Fitting a nanobody to a strand between helices

An exposed beta strand offers backbone hydrogen bonds that almost any sequence could make, so a selective binder must also suit the side chains around it. On this target, a molybdopterin/thiamine biosynthesis adenylyltransferase from the Rhizobium/Agrobacterium group, the strand is flanked by helices that mix charged, polar and oily groups.

The target sequence: MLAEDEHLSEASDRNAVFLSALCAGPRDLAGFQDTDFVIVGCGGLGSQIAVQLAALGAHNFFLVDGDRIDESNLNRLTWATRQDVGQLKTDRLASYLSSRFSATVLTLPEFATGSEAVRLIMAYARNPFLVLAGDNASLARQFLTAYHAFSAAFPPYLHVGYVGAHCIAGPLVARPDDACPFCNSAAEVANDSGFVAPSALANNALIAGFAVSQIAMERLTRRSILCGHRWLFDLRTGRAGLRSISKHPECKVCHP

The starting nanobody, 118 residues long: QVQLVESGGGLVQPGGSLRLSCAASGFTFSNSEMNWYRQVPGQGLEWVTSIKTDGSTKYADSVKGRFTVSRDNPKSTVSLQMNSLKPEDTGVYYCMALEQLNYRRLHWGQGTQVTVSS

Numbering runs sequentially along each chain, with no antibody scheme. All structures and binding effects described here are computed predictions, not measurements.

At the start, the binder's CDR3 loop pairs with the strand, the backbones of its R104 and L106 bonding to target V105 and T107. Binder Y103 and R105 meet target D91, while binder M96 and several framework residues cover the helix bearing target R119, L120 and Y124. Each candidate is built from, and compared with, the best design so far: the working design.

1. R105→M, in CDR3, may make the binder far less potent. The arginine forms a salt bridge with target D91 and rests against target P109, whereas the methionine candidate has no reliably predicted pose. Methionine is long and flexible too, but uncharged, which suggests that the charge pair helps anchor the loop.

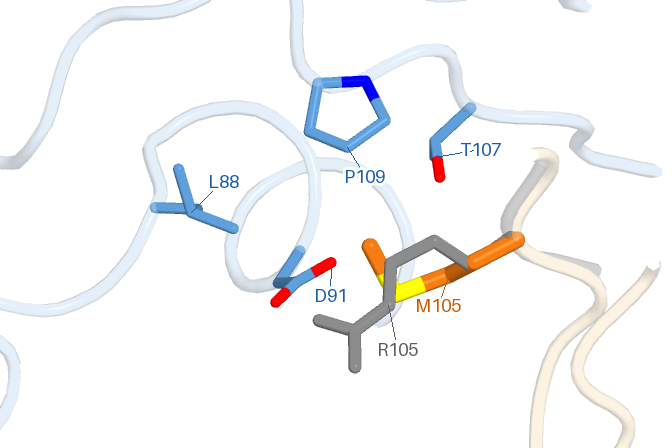
R105→M laid onto the earlier pose, with the old side chain gray, the new one orange, and target L88, D91, T107 and P109 blue. These views use one predicted model apiece and draw its polar contacts as dashes; a bond that most other predictions lack is treated as absent in the text.

2. With K52→S, in CDR2, predicted binding rises. Neither lysine nor serine keeps a steady contact with the target, so the contacts do not explain the gain. S52 joins the working design.

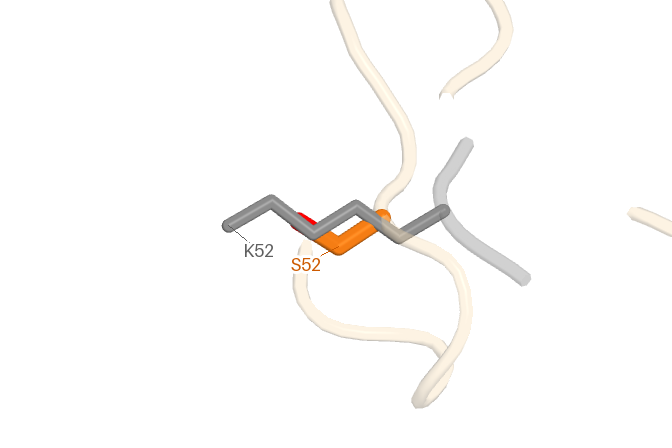
K52→S, with no target residue near enough to draw.

3. The R104→L candidate is predicted to be a weaker binder than the working design. This CDR3 position keeps its backbone hydrogen bonds to target V105 and T107, and leucine adds a contact with target L106. The contacts alone would not suggest a loss; perhaps arginine's charge or its compatibility with water matters here.

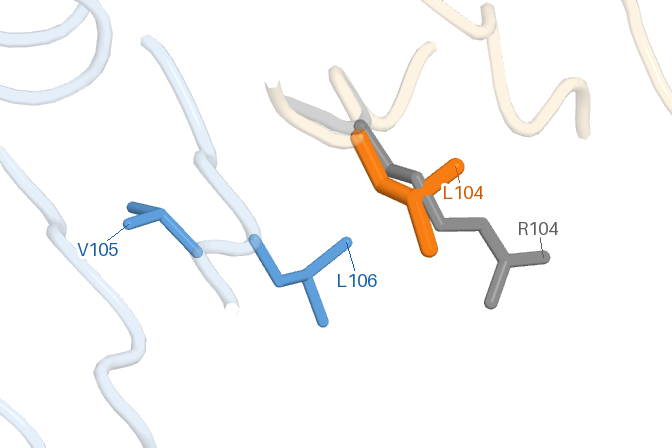
R104→L beside target V105 and L106.

4. Here's what Y103→F does in CDR3: it raises predicted affinity. Tyrosine lies against target D91, A94, S95, V105 and T107 and hydrogen-bonds to D91. Phenylalanine gives up that bond but keeps the same neighbours. The ring seems to do the useful work, while the hydroxyl may not repay the cost of leaving water. F103 is carried forward.

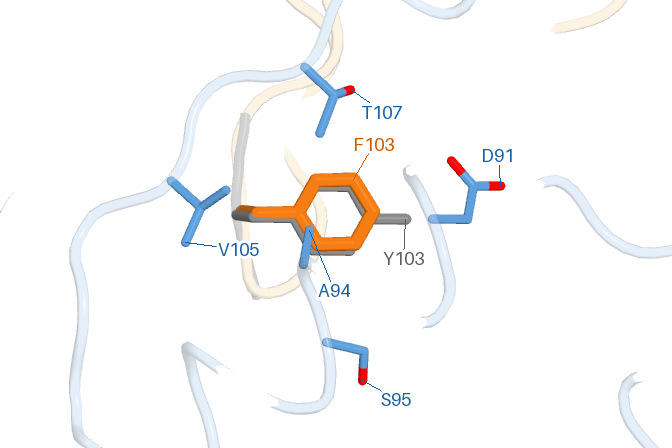
Y103→F among target D91, A94, S95, V105 and T107.

5. F103→L is expected to leave the nanobody less able to bind. Of the ring's neighbours, leucine retains only target D91. Binder L106 gains a contact with target F62, but binder L98 leaves target Y124, and backbone hydrogen bonds from binder N102 to target S98 and binder R104 to target V105 disappear. The ring may therefore seat the surrounding loop as well.

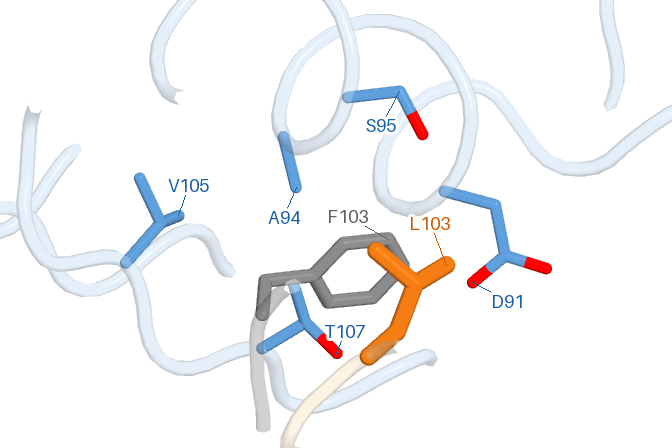
F103→L with target D91, A94, S95, V105 and T107.

6. Together, the CDR3 replacements M96→L and F103→M may render the binder much less potent. Position 96 touches target L120 before and after, while methionine at 103 keeps target D91, A94 and V105 but loses S95 and T107. A flexible chain may substitute poorly for a flat ring, though this pair cannot separate the two effects.

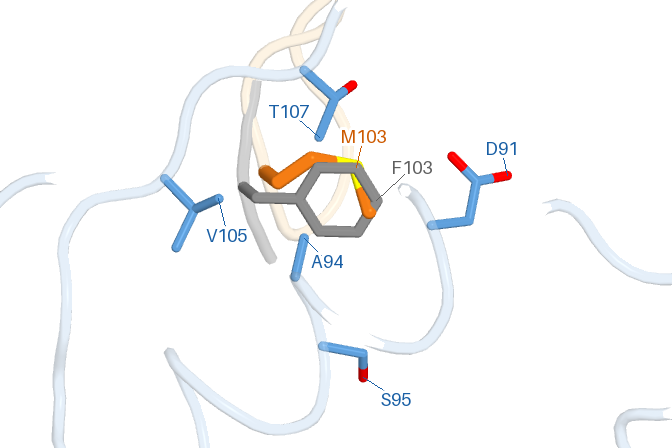
F103→M with target D91, A94, S95, V105 and T107.

7. Given N102→G, in CDR3, modelled binding drops sharply. N102 makes a backbone hydrogen bond to target S98. With glycine, the nanobody adopts a different pose in which this position only grazes target L108 and L120. Glycine's extra backbone freedom plausibly loosens the loop shape that fits the strand.

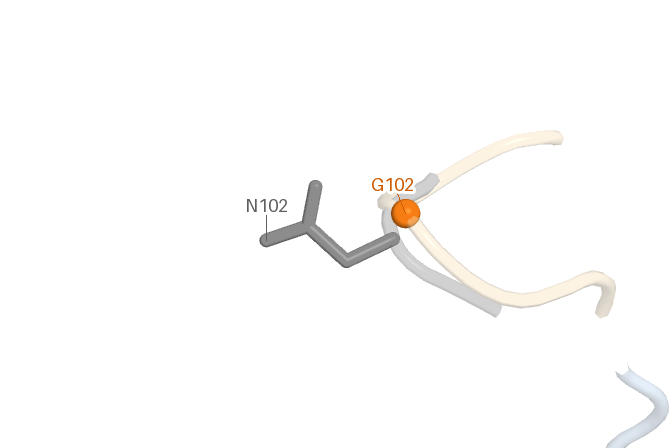
N102→G, with the old binder laid onto the new pose and no target residue near enough to draw.

8. The candidate with F103→W and R105→E is a far weaker binder in the prediction. No dependable pose remains to replace the ring's packing and the arginine's salt bridge. Glutamate would put a negative charge beside acidic target D91, and tryptophan may be too large for phenylalanine's space. Either or both could be responsible.

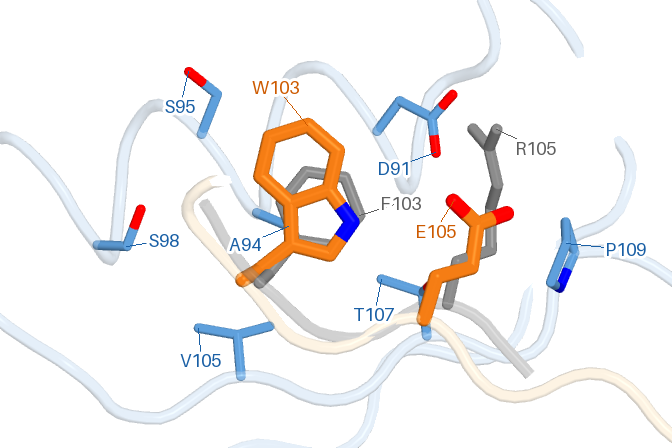
F103→W and R105→E with target D91, A94, S95, S98, V105, T107 and P109.

9. Here's what N102→Y and R105→Y do together: they greatly lower computed affinity. The original residues bond to target S98 and D91, respectively, but this candidate cannot be placed with confidence. Losing the positive charge at 105 is again a plausible cause, although a bulky ring at 102 could contribute.

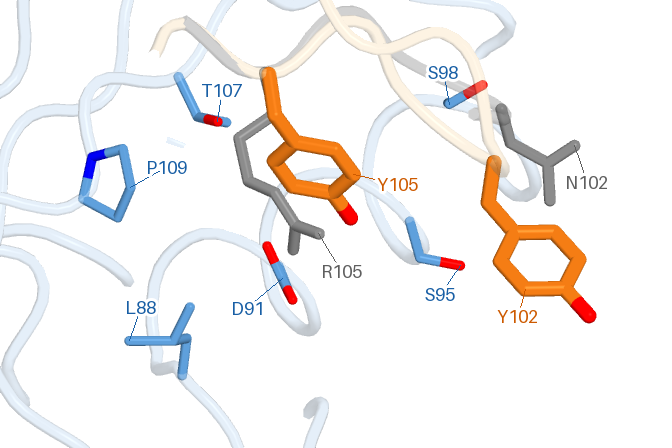
N102→Y and R105→Y laid onto the earlier pose, with target L88, D91, S95, S98, T107 and P109.

10. S52→E with M96→I is expected to leave the nanobody far better able to bind. Position 52 still has no lasting target contact, while 96 shifts its packing from target L120 to Y124. Binder L45 gains target L120 and A123, and binder N102 gains a hydrogen bond to target S99, although binder Q39 loses one to target R119. The stiffer, branched isoleucine may settle the binder against the helix, but neither replacement is tested alone. Both enter the working design.

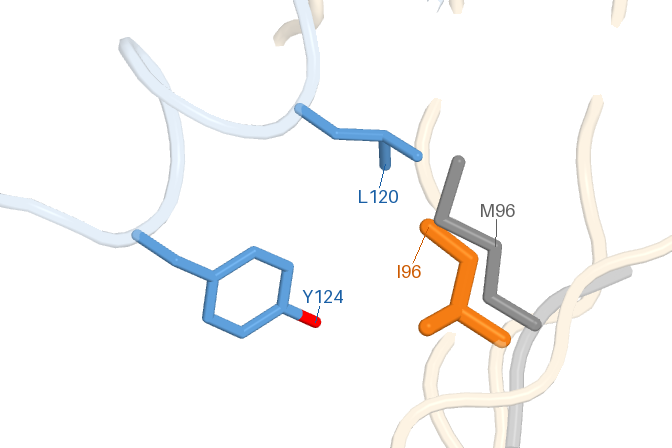
M96→I beside target L120 and Y124.

11. R104→L combined with L106→W may make the binder far less potent. Both original CDR3 residues pair with the target strand, and binder L106 also nestles against target L106, L120 and Y124. The candidate yields no trustworthy pose. Since R104→L alone kept its strand pairing earlier, crowding by tryptophan is a reasonable but unproven suspicion.

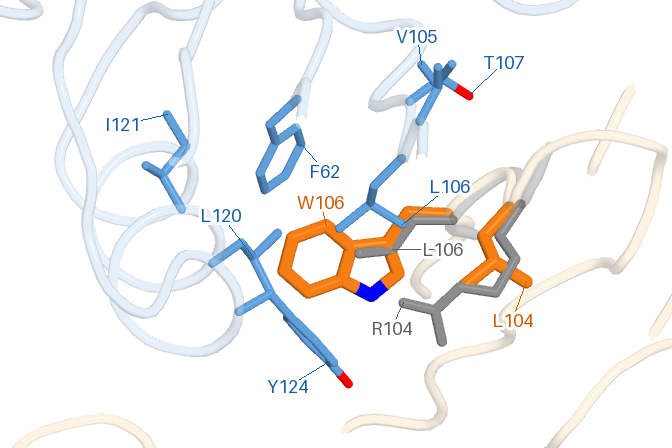
R104→L and L106→W with target F62, V105, L106, T107, L120, I121 and Y124.

12. With L98→I and L106→F, both in CDR3, predicted binding falls steeply. Position 98 still touches target Y124. Phenylalanine keeps the contacts of binder L106 and adds packing against target F62, T107 and L108. Among other shifts, binder L45 loses target L120 and A123, and binder Q39 moves from target R119 to E116. The larger side chain may lever the framework off the helix, though the altered branching at 98 could also matter.

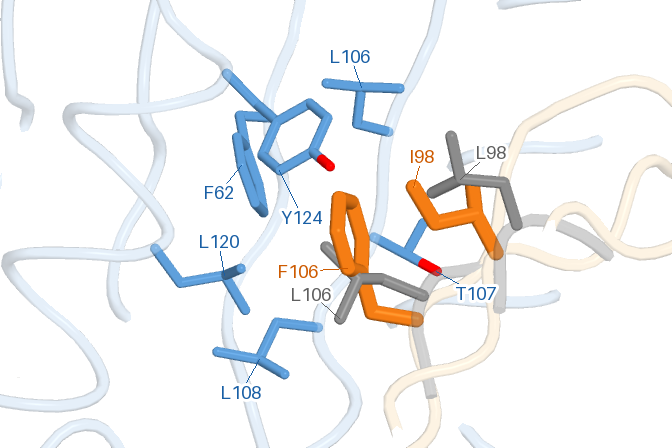
L98→I and L106→F with target F62, L106, T107, L108, L120 and Y124.

13. The F103→I candidate is modelled as a much weaker binder than the working design. Like leucine, isoleucine reaches only target D91. Binder I96 and R104 pick up contacts, but binder L45 loses target L120, binder L98 loses target Y124, and binder N102 loses a hydrogen bond to target S95. Hydrophobicity alone appears insufficient without the ring's reach and shape.

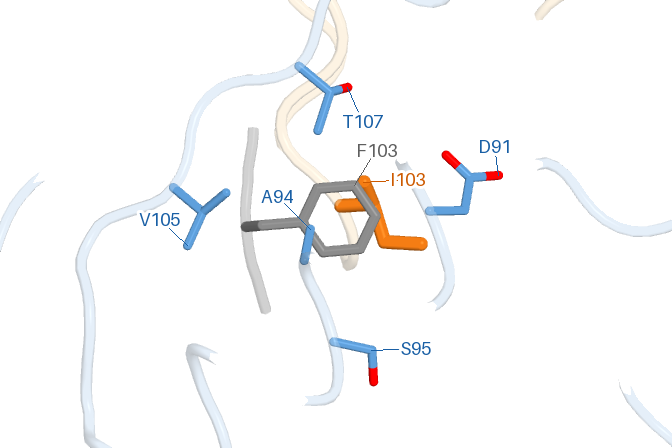
F103→I with target D91, A94, S95, V105 and T107.

14. Here's what N35→E does in CDR1: it leaves predicted affinity about unchanged. Asparagine only brushes target Y124. Glutamate hydrogen-bonds to it, but binder Y37 loses its own bond to that tyrosine, so the exchange may simply cancel out. The working design keeps N35.

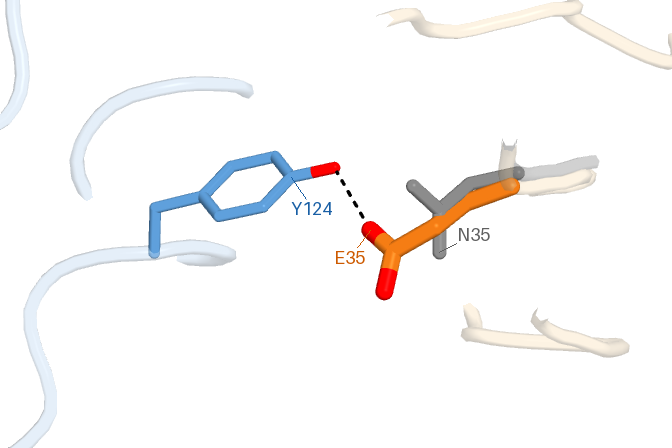
N35→E beside target Y124.

15. R104→L, now alone on the current working design, is expected to leave it less able to bind. As in candidate 3, the backbone bonds to target V105 and T107 persist and leucine adds packing against target L106. The loss recurs in a different background, still unexplained by the contacts, and R104 stays.

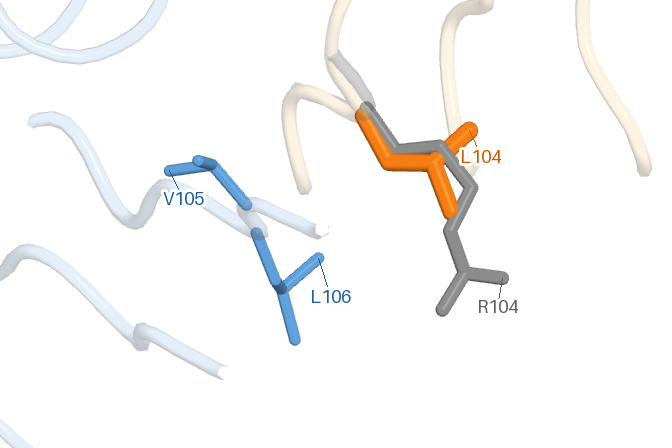
R104→L with target V105 and L106.

The best design overall is candidate 10, which carries K52→E, M96→I and Y103→F relative to the start. It is predicted to bind far better than the starting nanobody, with a confidently modelled interface.

Its sequence: QVQLVESGGGLVQPGGSLRLSCAASGFTFSNSEMNWYRQVPGQGLEWVTSIETDGSTKYADSVKGRFTVSRDNPKSTVSLQMNSLKPEDTGVYYCIALEQLNFRRLHWGQGTQVTVSS

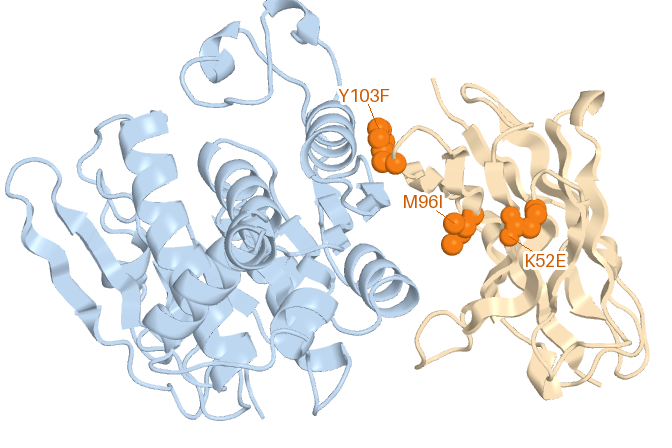
The final complex, with the target pale blue, the binder pale orange and side chains that differ from the start as orange spheres.

For this target, the predictions favor a CDR3 that pairs with the strand through the backbones of binder positions 104 and 106. They favor phenylalanine at 103 to span helix and strand, arginine at 105 to pair with target D91, and arginine over leucine at 104. Asparagine at 102 supplies hydrogen bonds to target S95, S98 and S99.

Around target L120 and Y124, the favored design uses medium-sized aliphatic side chains, binder I96, L98 and L106, supported by framework Y37, L45 and W108. Away from the interface, serine at binder 52 fares better than lysine, while glutamate is supported only in combination with I96.

The predictions argue against aliphatic residues at 103, glycine at 102 and removing the positive charge at 105. Aromatics at 106 also look unfavorable, though they appear only in paired replacements. An added contact is not enough reason to keep a replacement, especially when it costs an existing one.